# Mutating a nanobody against a cobalamin adenosyltransferase-like protein

The target was a cobalamin adenosyltransferase-like domain-containing protein from Bacillota.

Target sequence: MSQNWDLIAYPFLNEKGRLVDHEVLTDTLSSTLGMICSLSTPLKEETWWLMEMVLHLNGSIRGRLAVSEEDLNKGLDMLHTLKEKNKERLNRFVYPTGHEVSSWYHIARCQAKQVVRNLYLLEQDGLDVPQLVIDFANLIANLLFAFSVEVNAVFEVDEVEFISKSY

Starting nanobody, numbered sequentially along the chain: EVQLVESGGGLVQAGGSLGLSCSASGLFSIIKYMGWYRQAPGKQREFVARIRSDGSAEYADTVKGRFTISRDNAKNTVYLQMNSLKPEDTAVYYCSSTTFSGREYWGQGTLVTVSS

Modelled complex:
């Protein structure tokens, strides 16, 4: 490892195992949410809160658990609120596009699924992953889908239903 | 710029009914509660009713069974149907909206006067 700290992006990147992948994936997701906050999203406060929660999830495996049942319940309540508001839009499988901000929420949603996938792999590797962390990461993916729908609704962009040939 | 605008206030006889409405403009944040508070002369503002997007509602004990709150999520509008009105219900009624961050928005109020 270099003795020049300016040549070290993160000390654990050379680590074996998947714990550092959790940290890279959550760092990526939080940065995407930060970019969305820099756009003209109507959901800036909500996206800032998710970015903050992802930063807490980032440290919650190597460090102390930094998300709570109260945080999870807030996110669940928010998801339920959006489902009630947009229920006609949310009962369809749609192409992941629309307003520019909605499309970025879809990218963030996919990144949240990668976080979830890696958490399951950590469990398979024998690490103790709190169920709260897994539940919250899953919730974030579902919230980001709901945010994409809300943004399209706010900007009056019609969504296009996708009919799968596999099902 | 967020603005909440109440309407429907006025003078009504005891035992009568009155409907209030409140619409929000410029409010894009996800709304946890919409609701109503009231303030009688010389008293503190008190909770009357609030409603979530799923229609679940909470009421102050003093109005339970007489008042009904409802919400039109698409129009960002909340309604308060007030039945069996009493002189004690005389107050300025304020519309409110509360976000998931805890930020509260308030209307300017509408006067309801219940005469005996």
């Amino acid at each position: 490892m270099s003795q020049n700290w300016d040549l070290i992006a993160y000390p654990f990147l050379n680590e074996k195992g998947r714990l550092v992948d959790h940290e890279v994936l959550t760092d990526t997701l939080s940065s995407t949410l930060g970019m969305i906050c820099s756009l003209s999203t109507p959901l800036k406060e909500e996206t800032w809160w998710l970015m903050e929660m992802v930063l807490h999830l980032n440290g919650s495996i190597r460090g102390r658990l930094a998300v709570s049942e109260e945080d999870l319940n807030k996110g669940l309540d928010m998801l339920h609120t959006l489902k009630e508001k947009n229920k006609e839009r949310l009962n369809r499988f749609v192409y992941p596009t629309g307003h520019e901000v909605s499309s970025w929420y879809h990218i963030a949603r996919c990144q949240a699924k990668q976080v979830v996938r890696n958490l399951y792999l950590l469990e398979q590797d024998g690490l103790d992953v709190p169920q709260l962390v897994i539940d919250f990461a899953n919730l974030i993916a579902n919230l980001l889908f709901a945010f994409s729908v809300e943004v399209n609704a706010v900007f009056e962009v019609d969504e296009v239903e996708f009919i799968s040939k596999s099902y | 710029e967020v603005q909440l605008v109440e309407s429907g206030g006025g003078l009504v006889q005891a035992g009568g009914s009155l409907g209030l409405s409140c619409s929000a403009s410029g409010l894009f944040s996800i709304i946890k509660y919409m609701g109503w508070y009231r303030q009688a002369p010389g008293k503190q503002r008190e909770f009357v009713a609030r409603i979530r997007s799923d229609g679940s509602a909470e009421y102050a004990d003093t109005v339970k069974g007489r008042f009904t709150i409802s919400r039109d999520n698409a129009k960002n509008t909340v309604y308060l149907q007030m039945n069996s009105l009493k002189p004690e219900d005389t107050a300025v009624y304020y519309c409110s909206s509360t976000t998931f961050s805890g930020r509260e928005y308030w209307g300017q109020g509408t006067l309801v006067t219940v005469s005996s």

All structures and effects on binding here are computed estimates, not measurements.

## Step 1: F100V

With F100V, predicted binding dropped sharply. In the nanobody's CDR3 loop, F100 had rested against the target's K74, D77, M78 and T81, its backbone hydrogen-bonded to K74. Valine gave no reliable docking, perhaps because it could not cover that helical surface.

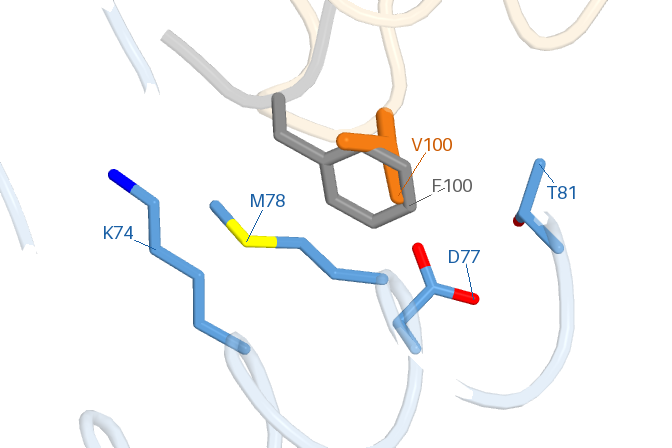
F100V beside target K74, D77, M78 and T81, with the old side chain gray, the new one orange and target residues blue. In every panel, a dashed line is a polar contact in that particular model; some don't hold up in repeat predictions, and the text doesn't count them.

## Step 2: I30A

I30A greatly destabilized the modelled complex. This CDR1 isoleucine had nestled among the target's L43, E46, M78, T81, L82 and F147, with a backbone hydrogen bond to E46. The alanine variant could not be placed with confidence, and presumably left this largely hydrophobic pocket underfilled.

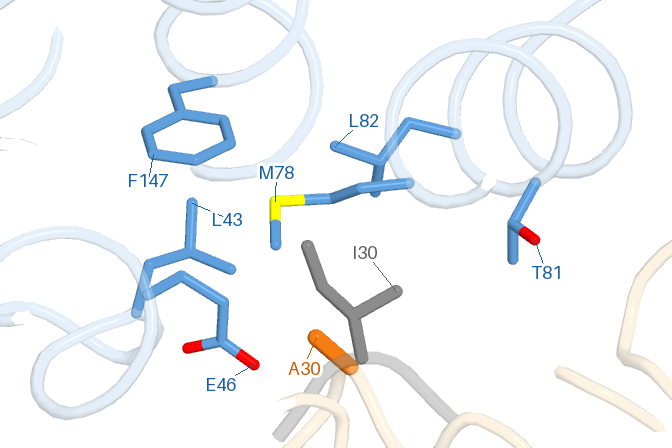
I30A among target L43, E46, M78, T81, L82 and F147.

## Step 3: F100T

F100T seemed to hurt predicted binding badly. Threonine is about as small as valine and more polar, so it probably could not replace the ring against the target's M78. Its binding mode was unresolved.

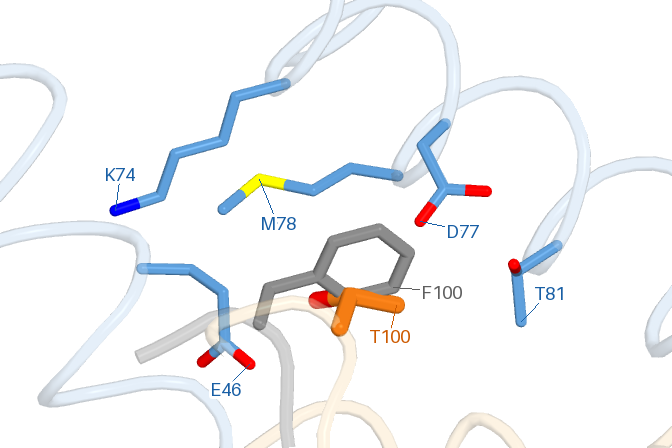
F100T near target K74, D77, M78 and T81.

## Step 4: I31L

Predicted binding under I31L was impaired. I31, in CDR1, had only grazed the target's T81, yet its isomer left the docking uncertain. The contacts did not explain this loss.

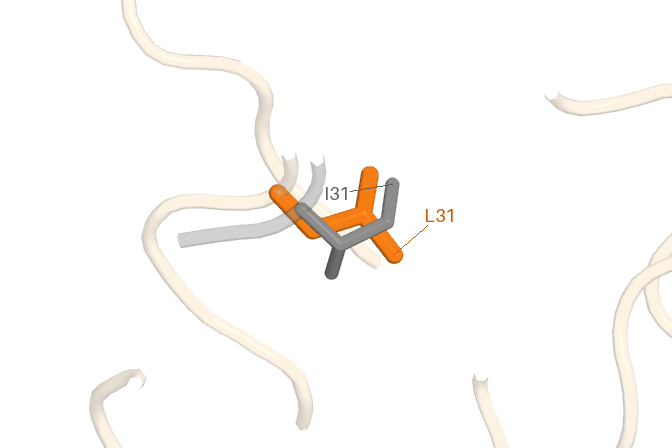
I31L, with no target residue close enough to draw.

## Step 5: I30Y

With I30Y, binding fell steeply in the model, and no dependable arrangement emerged. Tyrosine was probably too bulky for the pocket lined by the target's L43, L82 and F147.

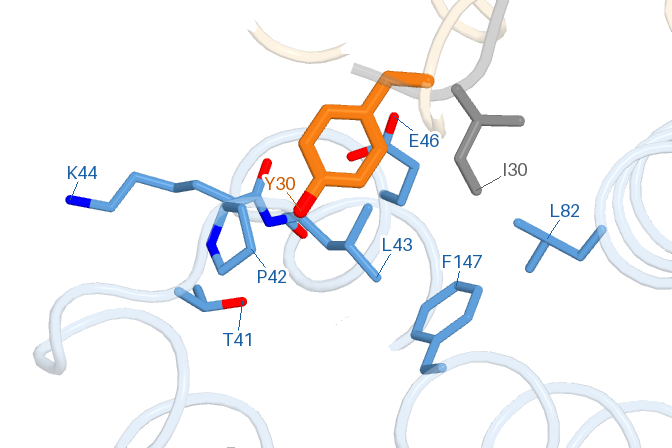
I30Y laid onto the earlier design's pose, near target L43, E46, L82 and F147.

## Step 6: R52N and F100Q

R52N with F100Q destabilized the predicted complex. R52, in CDR2, had formed a salt bridge with the target's D77. The pair removed both that positive charge and the CDR3 ring, leaving no trustworthy pose and no way to apportion the loss.

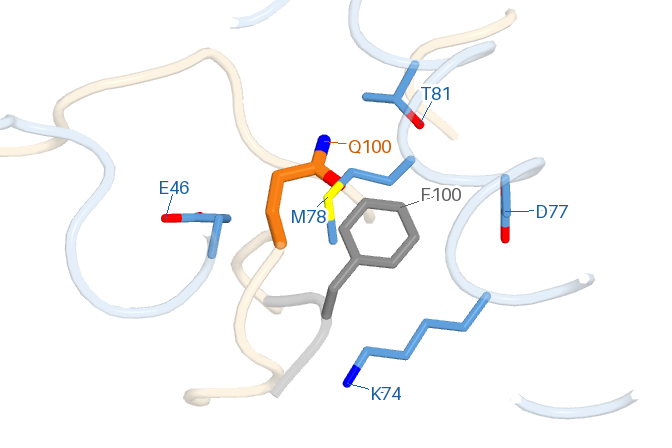
F100Q laid onto the earlier design's pose, near target K74, D77, M78 and T81.

## Step 7: S53D and F100P

S53D with F100P appeared very harmful to modelled binding, and the docking was unresolved. S53, in CDR2, had leaned on the target's T81. Aspartate added negative charge near an acidic stretch of the target, while proline removed the aromatic ring and constrained CDR3. Either could have been responsible.

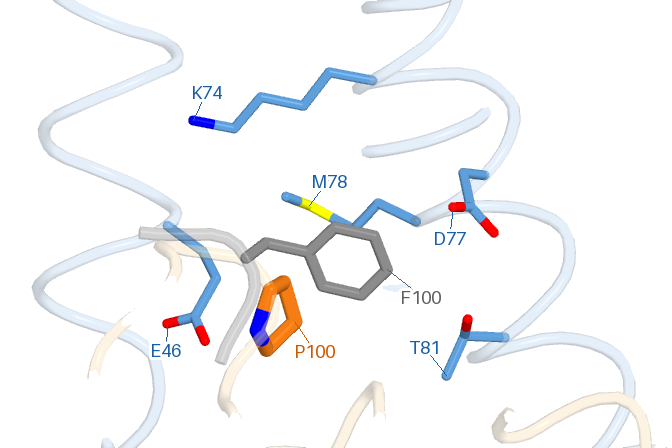
F100P laid onto the earlier design's pose, near target K74, D77, M78 and T81.

## Step 8: F28M and F100D

Predicted binding under F28M and F100D was severely impaired, with no credible placement. F28, in CDR1, had lain against the target's P42 and V154. Methionine replaced its flat ring with a flexible chain, and aspartate at 100 may have been repelled by the target's D77. Neither effect was isolated.

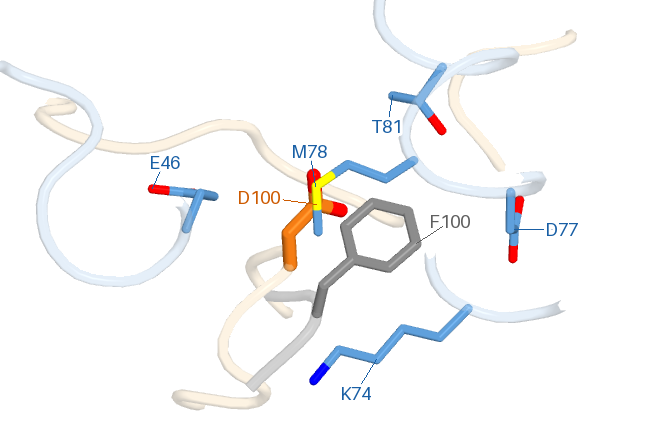
F100D laid onto the earlier design's pose, near target K74, D77, M78 and T81.

## Step 9: F28Y and D54Y

With F28Y and D54Y, predicted binding rose, and this variant replaced the starting design as the incumbent. Y28 kept the contacts with the target's P42 and V154. In CDR2, D54 had merely brushed the target's H80 and E84, whereas Y54 lay against D77, H80 and T81 and hydrogen-bonded to D77. The nanobody's S53 lost its contact with T81.

Trading an acid for a hydrogen-bonding ring plausibly suited this acidic helix, although neither mutation was tested alone.

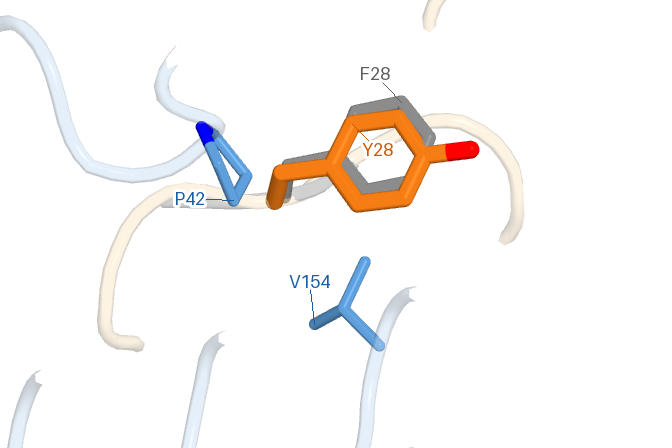
F28Y beside target P42 and V154.

## Step 10: Y28G and I31T

Y28G with I31T left the modelled complex less stable than the incumbent. G28 gave up the ring's contacts with the target's P42 and V154 and only skimmed P42 through E46. T31, like I31, hardly reached the target's T81.

The nanobody's S29 gained a backbone hydrogen bond to target P42, but S53 lost its packing against target E84, and Y54 against D77. Reduced packing may explain the decline, which could not be assigned to either mutation.

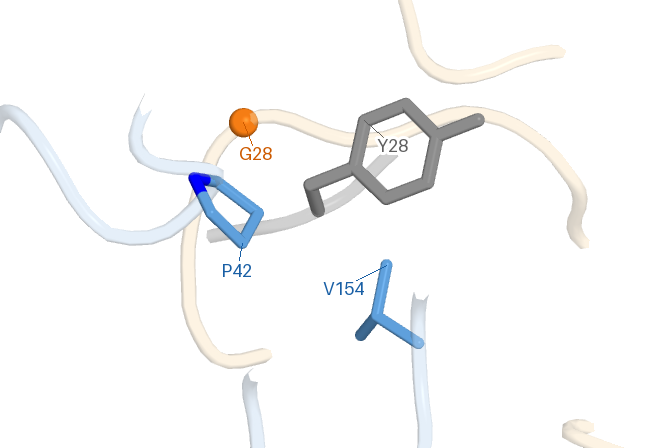
Y28G beside target P42 and V154.

## Step 11: I30Y

I30Y, now made in the new incumbent, again seemed to damage predicted binding heavily. Isoleucine's contacts with the target's L43, E46, M78, T81 and L82 gave way to an uncertain pose, suggesting that the pocket still could not accept a large ring.

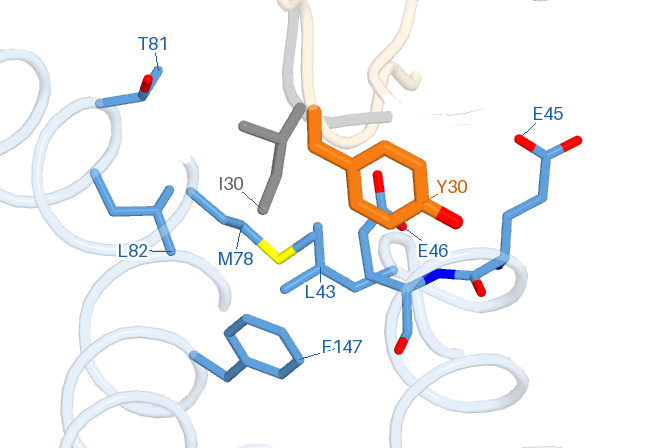
I30Y laid onto the earlier design's pose, near target L43, E46, M78 and L82.

## Step 12: I30T and F100Y

Computed binding under I30T and F100Y was greatly impaired, and the complex was poorly defined. Both mutations introduced a hydroxyl where a nonpolar side chain had met the target's M78. Burying unpaired polar groups is costly, but either mutation might have caused the loss.

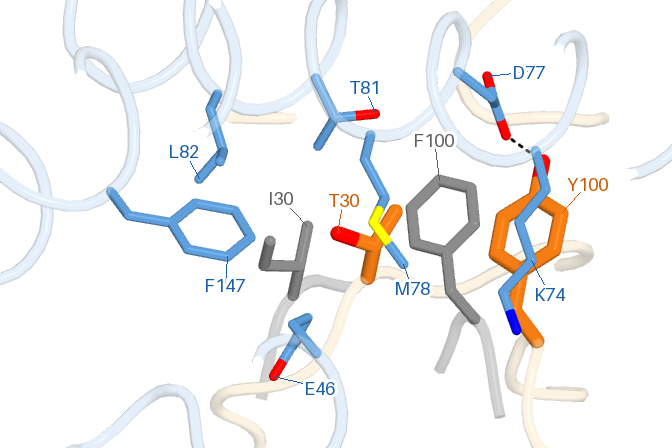
I30T and F100Y near target E46, K74, D77, M78 and L82.

## Step 13: I30V

With I30V, predicted binding held roughly steady, and the incumbent was retained. Valine lost touch with the target's L43 but kept E46, M78, T81 and L82, along with the backbone hydrogen bond to E46. A slightly smaller, branched hydrocarbon apparently sufficed.

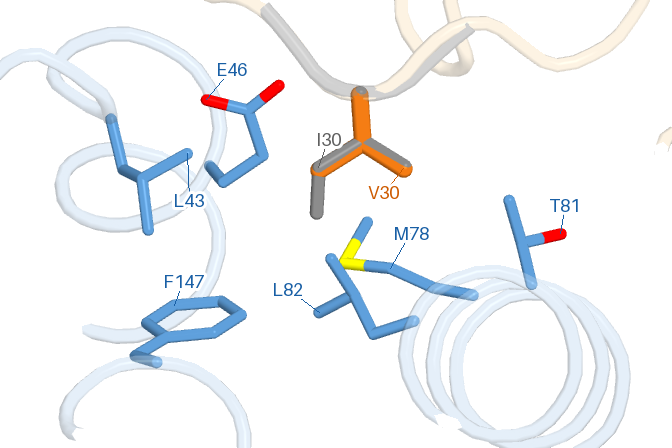
I30V among target L43, E46, M78, T81, L82 and F147.

## Step 14: S53G

S53G stabilized the predicted complex and was carried into the incumbent. Serine had pressed against the target's E84, whereas glycine only grazed T81 and E84, so its own contacts did not explain the gain.

In the new model, the nanobody's Y54 also reached target E84 and I30 regained F147, while F100 no longer packed against T81. Glycine's small size and backbone freedom may have let the loops settle more favorably.

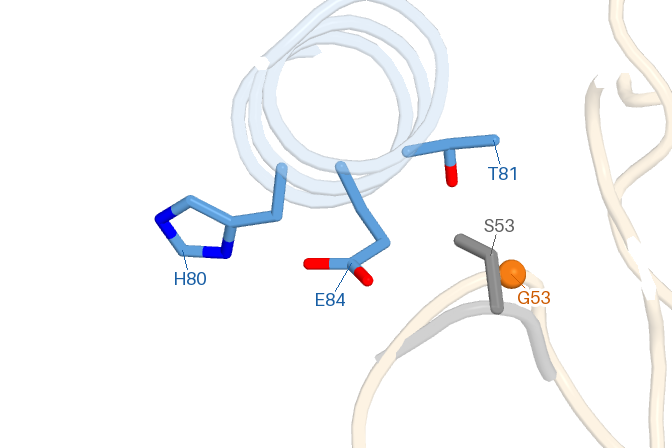
S53G near target H80, T81 and E84.

## Step 15: F100H

F100H seemed to weaken modelled binding greatly. Histidine still touched the target's D77 and M78 and gained a hydrogen bond to D77, but it lost both the packing and the backbone hydrogen bond with K74. A smaller, polar ring appeared to be a poor substitute for phenylalanine.

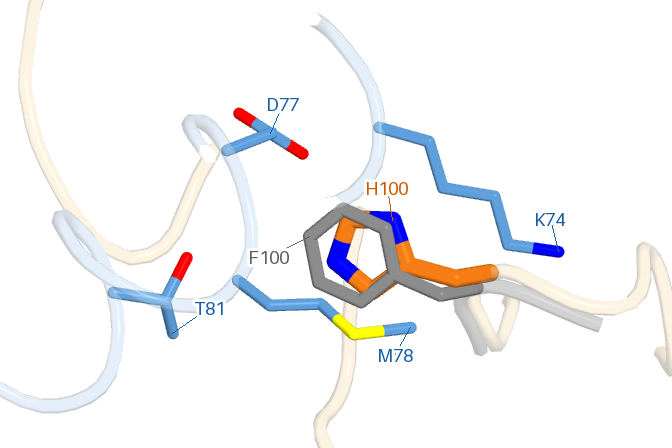
F100H beside target K74, D77, M78 and T81.

## Step 16: I30P and Y54E

Predicted binding under I30P and Y54E was strongly impaired. Proline, which has no backbone NH, kept contact with the target's E46, M78 and L82 but lost L43, T81, F147 and the hydrogen bond to E46. E54 gave up tyrosine's packing and hydrogen bond and placed a like charge near the target's D77.

Both mutations probably contributed, and a new hydrogen bond from the nanobody's S29 to target E46 did not compensate.

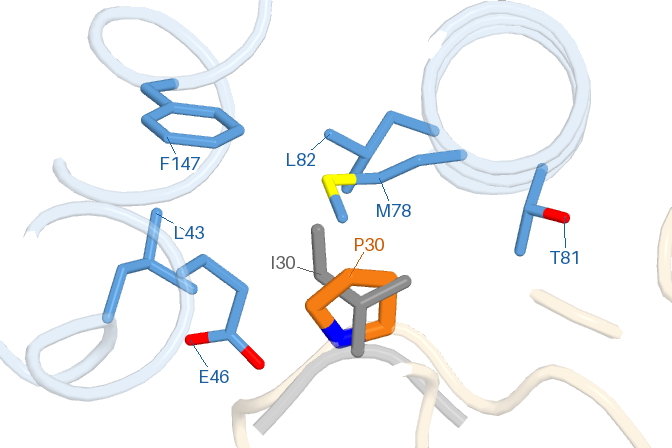
I30P among target L43, E46, M78, T81, L82 and F147.

## Step 17: F100L and S101G

With F100L and S101G, binding plunged in the model, leaving no convincing pose. Leucine was hydrophobic but lacked the flat face that had met the target's K74, D77 and M78. Glycine removed the serine hydroxyl from a CDR3 position that had hydrogen-bonded to the target's E45. The separate costs remained unknown.

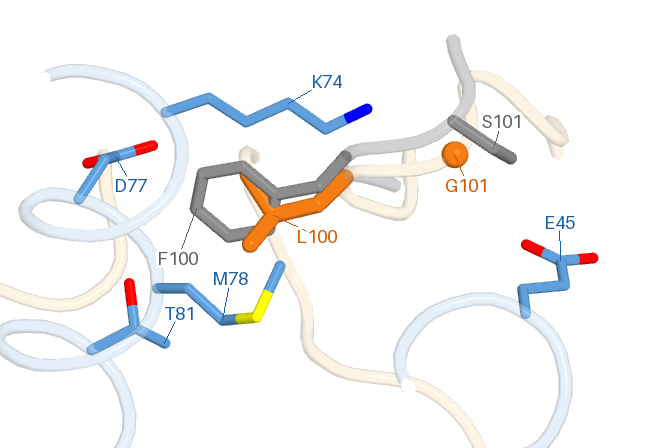
F100L and S101G near target E45, K74, D77, M78 and T81.

## Step 18: R52H

R52H destabilized the computed complex. Histidine touched and hydrogen-bonded to the target's D77, but arginine's salt bridge was gone. A shorter, mostly neutral side chain probably complemented that carboxylate less well.

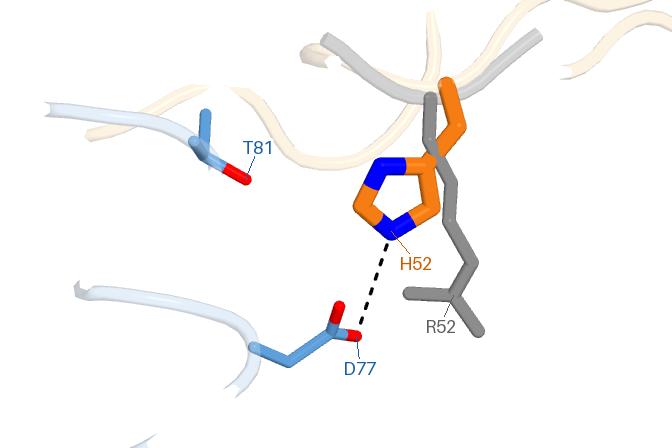
R52H beside target D77 and T81.

## The final design

The best design was the incumbent from step 14, carrying F28Y, S53G and D54Y. It was predicted to bind far better than the starting nanobody, with moderate confidence in the interface.

Final sequence: EVQLVESGGGLVQAGGSLGLSCSASGLYSIIKYMGWYRQAPGKQREFVARIRGYGSAEYADTVKGRFTISRDNAKNTVYLQMNSLKPEDTAVYYCSSTTFSGREYWGQGTLVTVSS

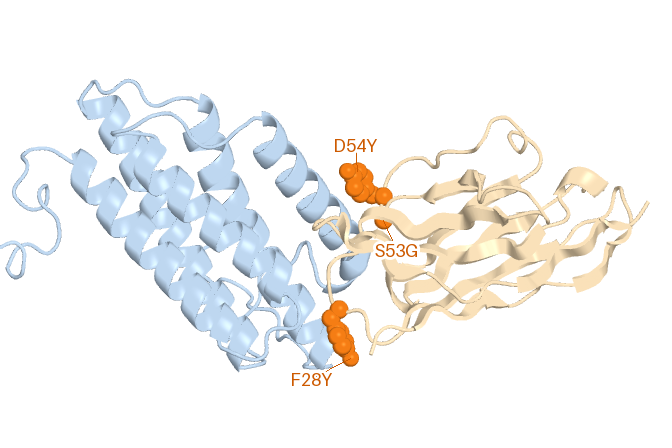
The final complex, with the target pale blue, the nanobody pale orange and side chains that differ from the start as orange spheres.

## What the target wanted

The predictions favored two nonpolar anchors on the nanobody. Position 30 suited isoleucine or valine, seated in the target's M78 and L82 pocket with a backbone hydrogen bond to E46. Position 100 suited phenylalanine against the target's K74, D77 and M78, and every variant that replaced it fared worse.

Around these anchors, the models favored arginine at 52 opposite the target's D77, glycine at 53 and isoleucine at 31. Tyrosines at 54, along the target's D77 to E84 helix, and at 28, over its P42 and V154, were supported as a pair. The nanobody's S101 and R103 engaged target E45, and framework N73 touched target K85, although none of these was tested alone.

The predictions argued against alanine or a bulky ring at 30, smaller or more polar residues at 100, and loss of the positive charge at 52. Less directly, from combined mutations, they discouraged proline at either anchor and acidic side chains near the target's D77.